# Design review: a nanobody against a DksA/TraR-type zinc finger protein

The target was a zinc finger DksA/TraR C4-type domain-containing protein from Nocardioides.

Target sequence: MRVSHQLDQQSPDHSTDHFADLLAEAEQTRRNQLAGLPPDTSLVSAAHRASVTRILNSILAAQARLNAGTYGLCDDCKHEIDNRSLRARPWTTLCDPCIRR

Starting nanobody, numbered sequentially along the chain: QVQLVESGGGLVQAGGSLRLSCAASGRTFSIYAMGWFRQAPGKEREFVAVVLVGTGSTDYAHSVKGRFTISRDNAKNTVYLQMNSLKPEDTAVYYCAVGEKRLGVITWRYWGQGTQVTVSS

A model of the two together, with the target as the first chain:
């Protein structure tokens, strides 16, 4: 039996690589933004840092769901998140109805 | 290309138990998740329970934790919902659903026709 046959059966899921790569890139971008922000000495700087931090936290939560195998389901209601929403904002973890609550 | 056959619904008194079954057939190799949802008259369909096929990991709606148990027979591609300590508010049509994973994303691709559960007080 060839070793390559066994490796083919254990190949990574290439569909997971796409969103994992998008989220990793988004994570790095947000961490770079935070590192480049001046100290919290103005209202504008503090608001920007808070906004970037909220997005970063959402990215980390989405990565956790990808790793757990639940990515694509709304965290609250477990209905699927609209595919257009996921493509536009891969870190989205709630469906539109649950966001609007 | 996955067909779902549900069974086990009926009328039961409060405090009683029912066991729902959902057998999947067809292209079952694509099944990533199996779950139960329910819809009461005048309400939106709500999540009840899910099991991930690969890991066996489960999750439940808060309203049913400790009373309902989802389980799966891997050999038969059948999912069960054991419902204990039933309450009148559990009255609903219960739907079986199959989730497929595409591009890392789970979607509820196939749905059963539903089975009625009625809990009388």

All structures and binding changes described here were predicted by computer, and none was measured in the lab.

## 1. L103V+G104S

These swaps fell in the binder's CDR3, where L103 lay against the target's S15 and the backbone of G104 hydrogen-bonded to it. With both, the complex was predicted to form less readily than with the parent sequence (the best design so far, here the starting one). No reliable pose emerged. The loop may have needed glycine's flexibility, but the swaps were not separated.

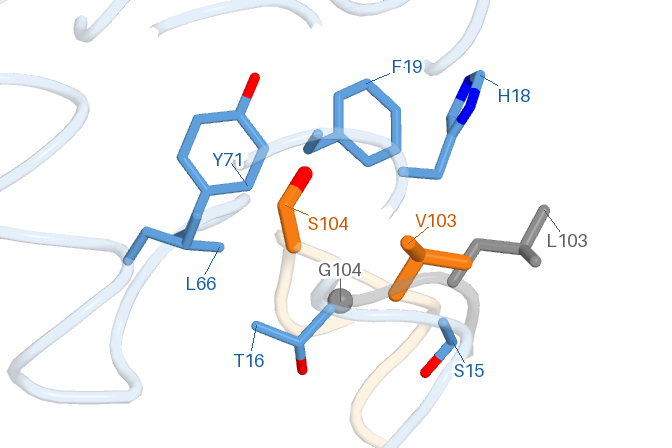
L103V+G104S on the earlier pose near target S15, T16 and F19, with old side chains gray, new ones orange and target residues blue. Here and below, any dashes link polar atoms that lie close in one sampled model; the text counts only contacts that most of the models share.

## 2. D59G

The binder's D59, in CDR2, formed a salt bridge with the target's K78. The glycine variant seemed, in the model, to bind less strongly than the parent sequence. It had no dependable pose, plausibly because the lysine had lost its charged partner.

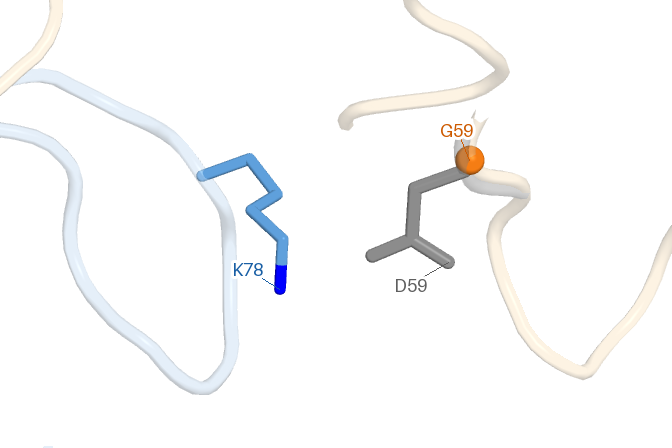
D59G laid onto the earlier pose, beside target K78.

## 3. V105N

V105, in the binder's CDR3, nestled against the target's F19, Y71 and L86. Swapping it for asparagine impaired predicted binding, and the binder could not be placed with confidence. A polar amide probably suited these aromatic and aliphatic neighbors poorly.

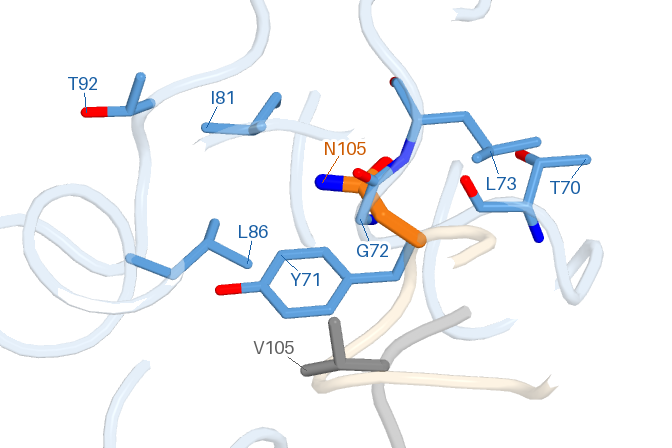
V105N on the earlier pose, near target Y71, L73 and L86.

## 4. D59R

This step put arginine in place of the binder aspartate that paired with the target's K78. The complex was expected to form less readily than with the parent sequence. The pose became uncertain, as might follow from setting one positive charge opposite another.

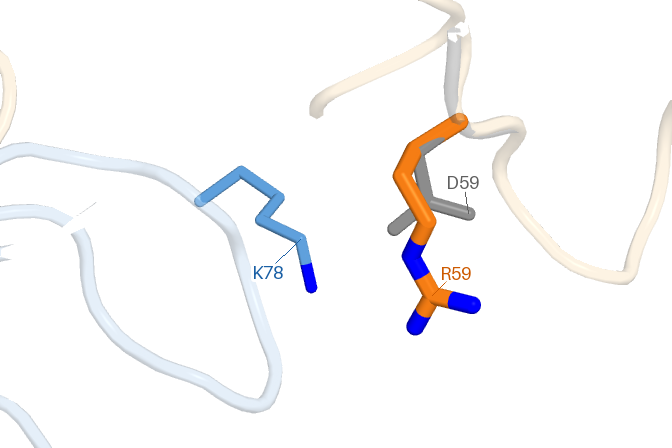
D59R laid onto the earlier pose, beside target K78.

## 5. G54R+I106V

The binder's G54, in CDR2, had no steady contact. Its I106, in CDR3, rested on the target's T70 and L73 and was hydrogen-bonded to Y71, backbone to backbone. The variant appeared to bind more strongly in the model and became the parent sequence.

R54 reached the backbone of the target's N67 with a hydrogen bond, while V106 kept the isoleucine's contacts and added G69. The binder's F47 and D59 also settled against the target's C77 and K78, respectively. Either the new bond or a closer CDR3 fit could have been responsible.

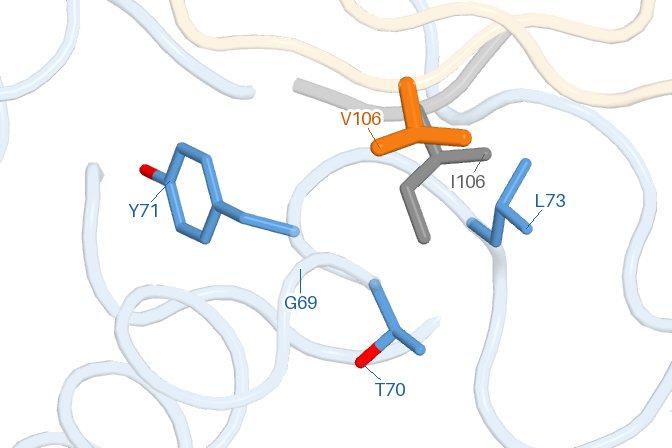
I106V near target G69, T70, Y71 and L73, with the old binder laid onto the new pose.

## 6. L103G

In the new parent sequence, the backbone of the binder's L103 hydrogen-bonded to the target's S15. Glycine did not appreciably move predicted binding and was not kept. G103 only brushed the target's T16 and F19, and the binder's V106 lost touch with T70. The leucine apparently contributed little.

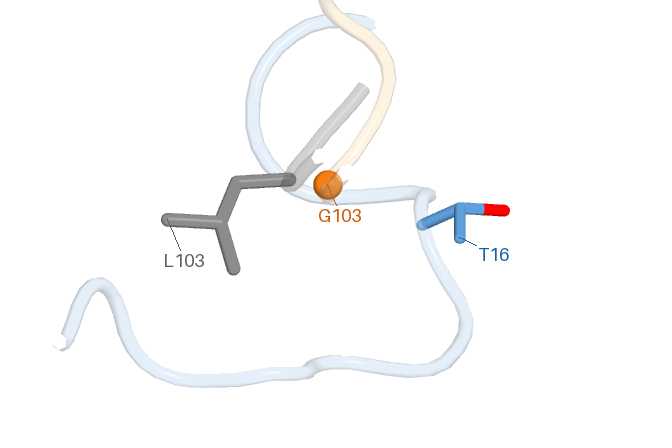
L103G near target T16, with the old binder laid onto the new pose.

## 7. V106N

The binder's V106 sat against the target's G69, T70 and L73, with its backbone bonded to Y71. With asparagine there, the complex was predicted to form far less readily, and no trustworthy pose remained. Asparagine could in principle have made the same backbone bond, so the loss suggested a need for a nonpolar side chain.

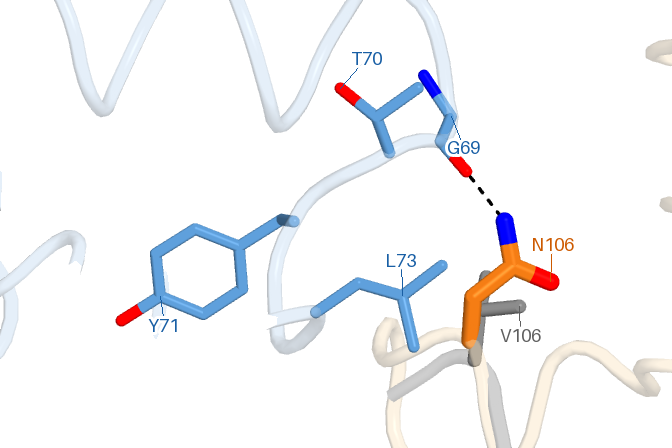
V106N with target G69, T70, Y71 and L73.

## 8. Y32N

Y32, in the binder's CDR1, by now only grazed the target's G69. The asparagine variant was modelled as binding far more strongly than the parent sequence and replaced it. N32 hydrogen-bonded to the backbone of G69. Glycine leaves its backbone exposed, and a short polar side chain probably made better use of that than a bulky ring had.

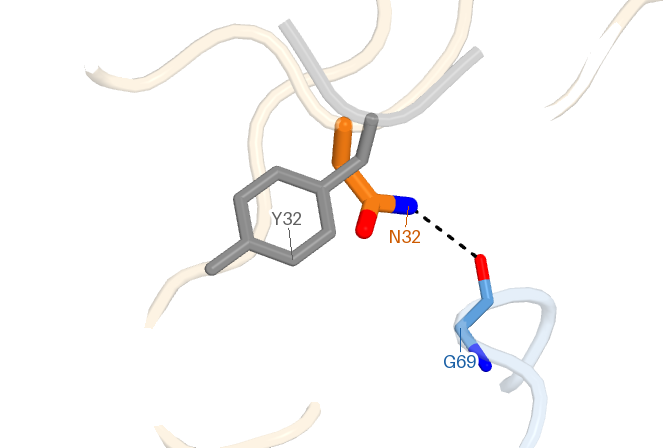
Y32N beside target G69.

## 9. D59N

The binder's D59 both leaned on the target's K78 and formed the salt bridge with it. Swapping it for asparagine greatly impaired predicted binding and left the pose unresolved. Asparagine has nearly the shape of aspartate but no charge, so this was the clearest sign that the charge itself mattered.

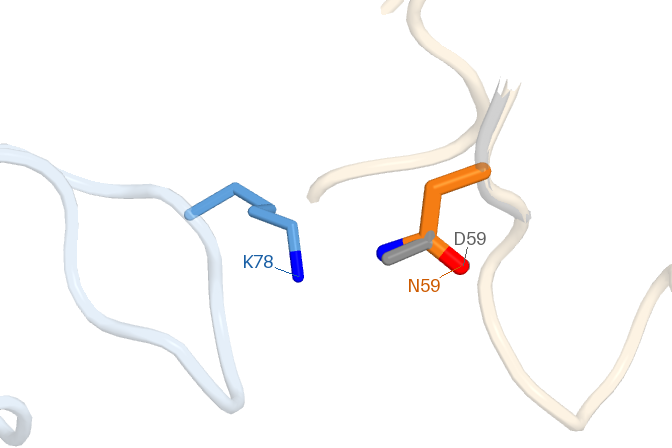
D59N laid onto the earlier pose, beside target K78.

## 10. L52K+L103N

The binder's L52, in CDR2, touched the target's T70, and its L103 touched S15. After both swaps, the complex was expected to form less readily than with the parent sequence. K52 still met T70, while N103 only skimmed the target's D13, S15, D17 and F19. A lysine close to the interface may have been costly, but the contacts did not single out either swap.

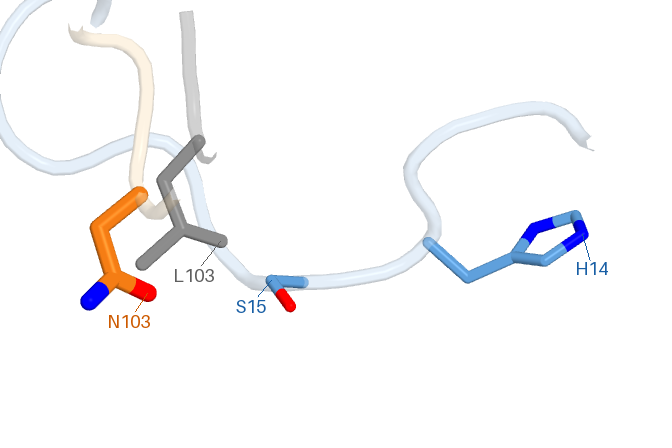
L103N near target H14 and S15.

## 11. L103G+V106L

The binder's L103 lay against the target's S15, and its V106 against T70 and L73, with the backbone bond to Y71. In the model this variant seemed to bind about as strongly as the parent sequence, which stayed in place. L106 preserved the valine's contacts, G103 made only glancing ones, and the binder's N32 lost its bond to the target's G69. Leucine looked like an acceptable nonpolar substitute at 106, at least in this pairing.

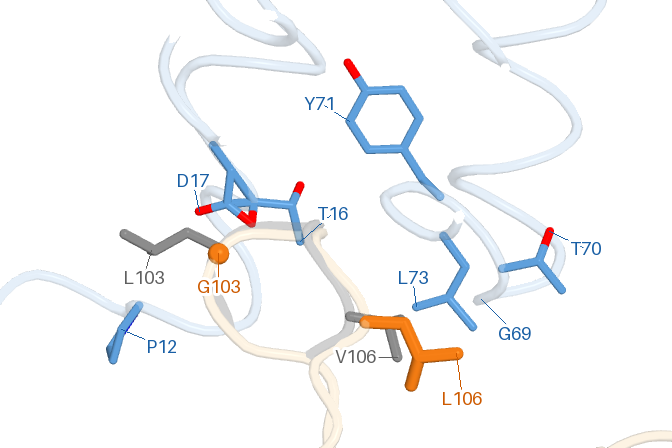
L103G+V106L near target T16, D17, T70, Y71 and L73.

## 12. A33S+L103G

A33, in the binder's CDR1, had no steady contact, and L103 still met the target's S15. The pair improved predicted binding and was carried forward as the parent sequence. S33 made no steady contact either, and G103 lightly touched the target's S15, T16 and F19, so the contacts did not explain the gain. L103G had been neutral in step 6, which hinted at an indirect role for serine, but A33S was never tried alone.

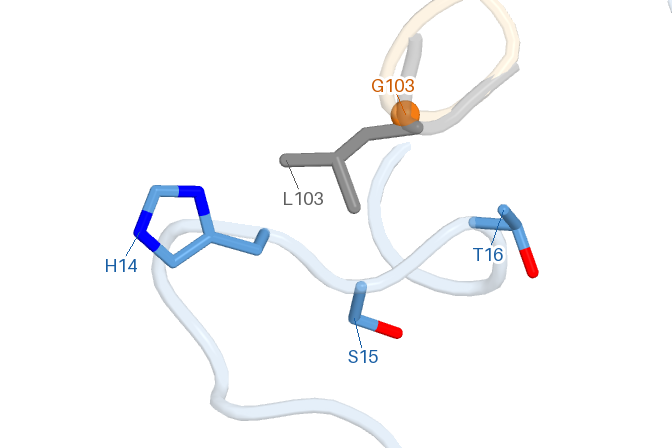
L103G near target H14, S15 and T16.

## 13. N32T+G103H

The binder's N32 bonded to the backbone of the target's G69, while its G103 brushed S15, T16 and F19. With these swaps the complex was predicted to form less readily than with the parent sequence. Yet T32 kept the bond and pressed closer to G69, H103 made the same faint contacts, and the binder's F47 gained the target's C77. Nothing in the contacts accounted for the decline.

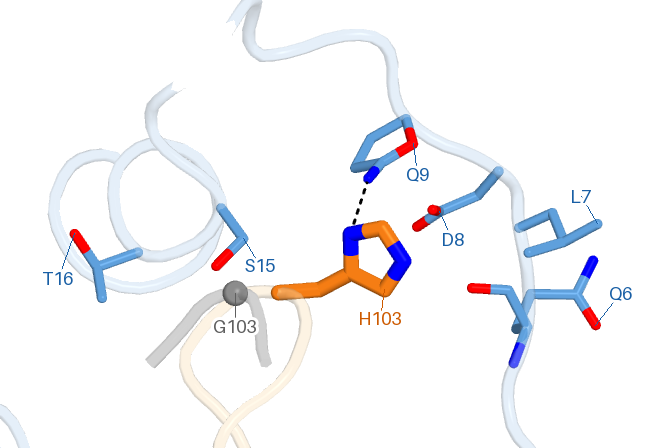
G103H near target Q6 to Q9, S15 and T16.

## 14. R54A+V106G

The binder's R54 bonded to the backbone of the target's N67, and its V106 covered G69, T70 and L73 while bonding to Y71. The variant was modelled as binding far less strongly than the parent sequence.

A54 made no steady contact. G106 formed backbone bonds to the target's G69 and Y71 but had no side chain to bury. The binder's K101 moved against G69, and its V105 lost the target's L86. Backbone bonds apparently could not make up for the missing side chains, though each swap's share was unknown.

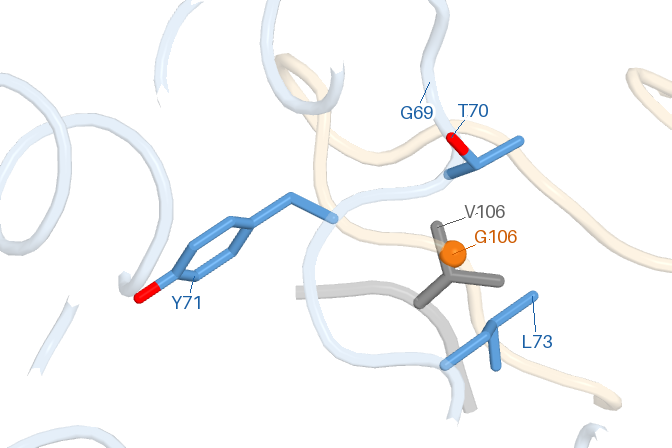
V106G with target G69, T70, Y71 and L73.

## 15. G104L+V106L

The binder's G104 only skirted the target's T16, L66 and Y71, while V106 held its place on G69, T70, Y71 and L73. The leucine pair impaired predicted binding. L104 reached the target's D17, A20 and L66, L106 kept all but G69, and the binder's F47 gained C77. Since V106L had been tolerated in step 11, the likelier cause was G104L, perhaps through strain in the loop.

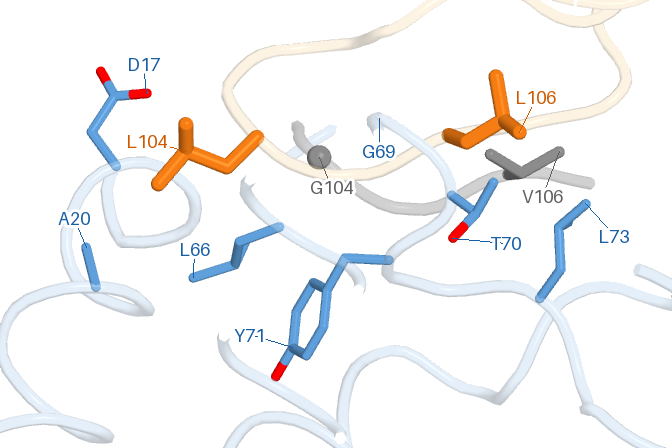
G104L+V106L near target D17, A20, L66, T70, Y71 and L73.

## 16. T55S+K101R

The binder's T55, in CDR2, had no steady contact, and its K101, in CDR3, just reached the target's L66. The swapped complex was expected to form about as readily, so the parent sequence stood. S55 remained unengaged, and R101 hydrogen-bonded to the backbone of L66. That bond may have been too exposed to water to add much.

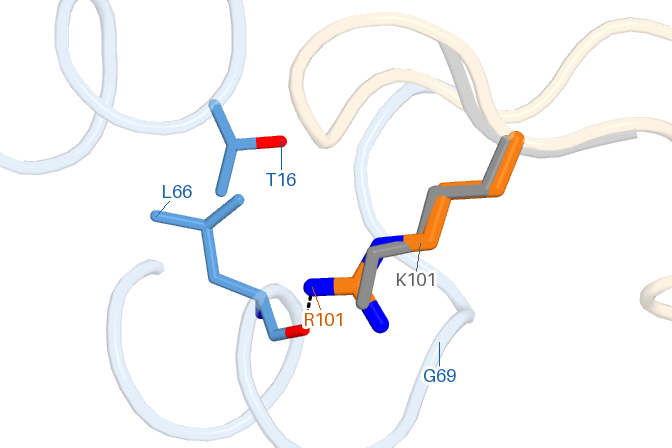
K101R near target T16, L66 and G69.

## 17. V106G+T107V

These CDR3 swaps replaced the binder's V106, on the target's G69, T70, Y71 and L73, and its T107, beside E80. The variant appeared to bind far less strongly in the model.

V107 still met E80, but G106 kept only the backbone bond to Y71. The binder's N32 and K101 closed on the target's G69, and F47 on C77, while V105 again lost L86. The resemblance to step 14 suggested that the side chain at 106 also helped seat V105, although glycine was never tested alone.

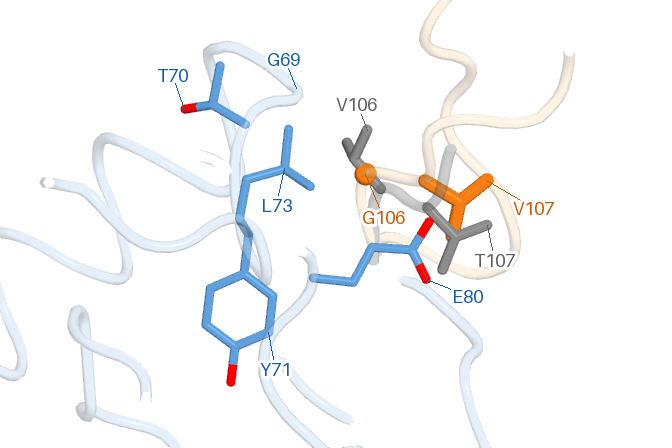
V106G+T107V with target G69, T70, Y71, L73 and E80.

## 18. L52V

The binder's L52 rested on the target's T70. Shortening it to valine left predicted binding about level, and the swap was not adopted. V52 only grazed the target's A68, G69 and T70, so close contact here was probably a minor contributor.

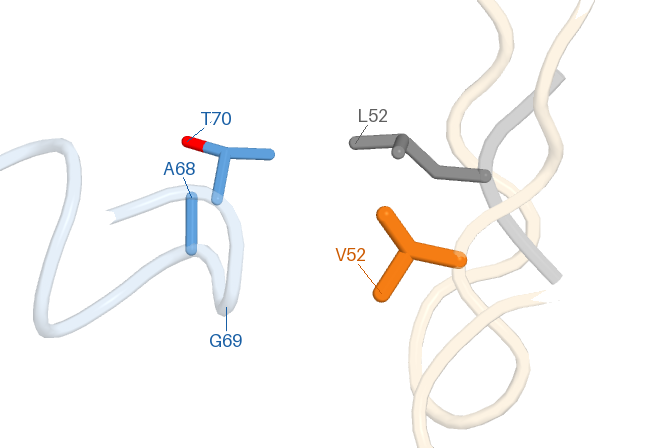
L52V near target A68, G69 and T70.

## 19. R54Q+D59Q

These CDR2 swaps replaced the binder's R54, bonded to the target's N67 backbone, and its D59, paired with K78. The complex was predicted to form far less readily than with the parent sequence, and no credible pose was found. Losing the charge at 59 could have sufficed, as in step 9, so the effect of R54Q remained open.

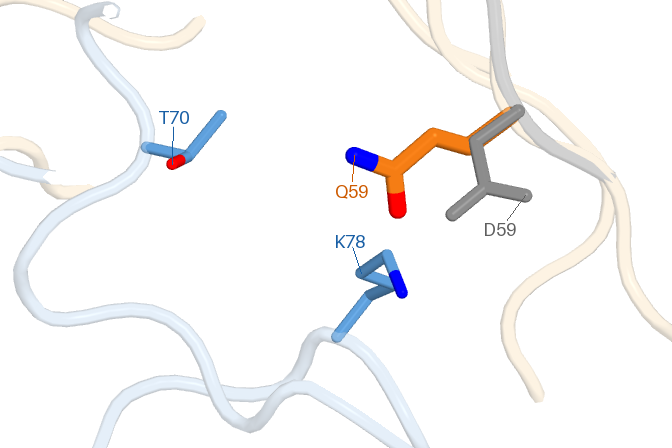
D59Q laid onto the earlier pose, near target T70 and K78.

## The final design and what the target wanted

The best design came from step 12 and carried Y32N+A33S+G54R+L103G+I106V. Its modelled interface was confident, and its predicted binding was far better than that of the starting nanobody.

Final sequence: QVQLVESGGGLVQAGGSLRLSCAASGRTFSINSMGWFRQAPGKEREFVAVVLVRTGSTDYAHSVKGRFTISRDNAKNTVYLQMNSLKPEDTAVYYCAVGEKRGGVVTWRYWGQGTQVTVSS

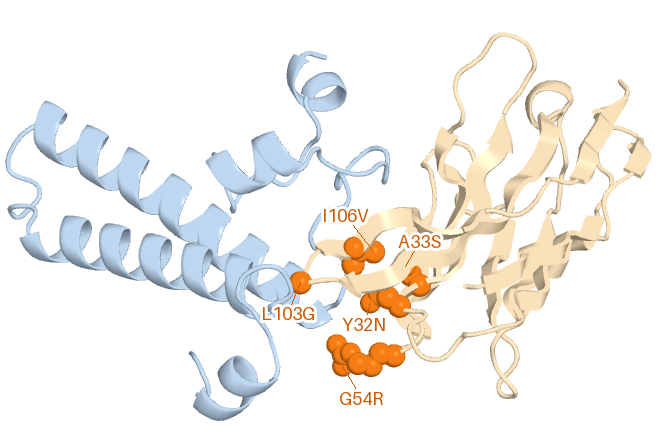
The final complex, with the target pale blue, the binder pale orange and side chains differing from the start as orange spheres.

The predictions favored a nonpolar CDR3 core, with the binder's V105 against the target's F19, Y71 and L86, and an aliphatic residue at 106 over T70 and L73, its backbone bonded to Y71. Valine, isoleucine and leucine were all accommodated at 106.

Around that core, they favored aspartate at binder position 59, opposite the target's K78, and asparagine at 32, bonded to the G69 backbone. R54, which reached the N67 backbone, and S33 both arrived in favorable pairs and had no individual proof. Binder positions 52, 55, 101 and 103 tolerated some change.

The binder's T107 and W108 and its framework residues F37, R45 and F47 met the target's L73 and K78 to E80. None was varied alone, so their preferences remained unknown.

The predictions argued against removing or reversing the charge at binder position 59, placing asparagine at 105 or 106, and cutting 106 down to glycine. With less certainty, they also argued against adding a side chain at 104.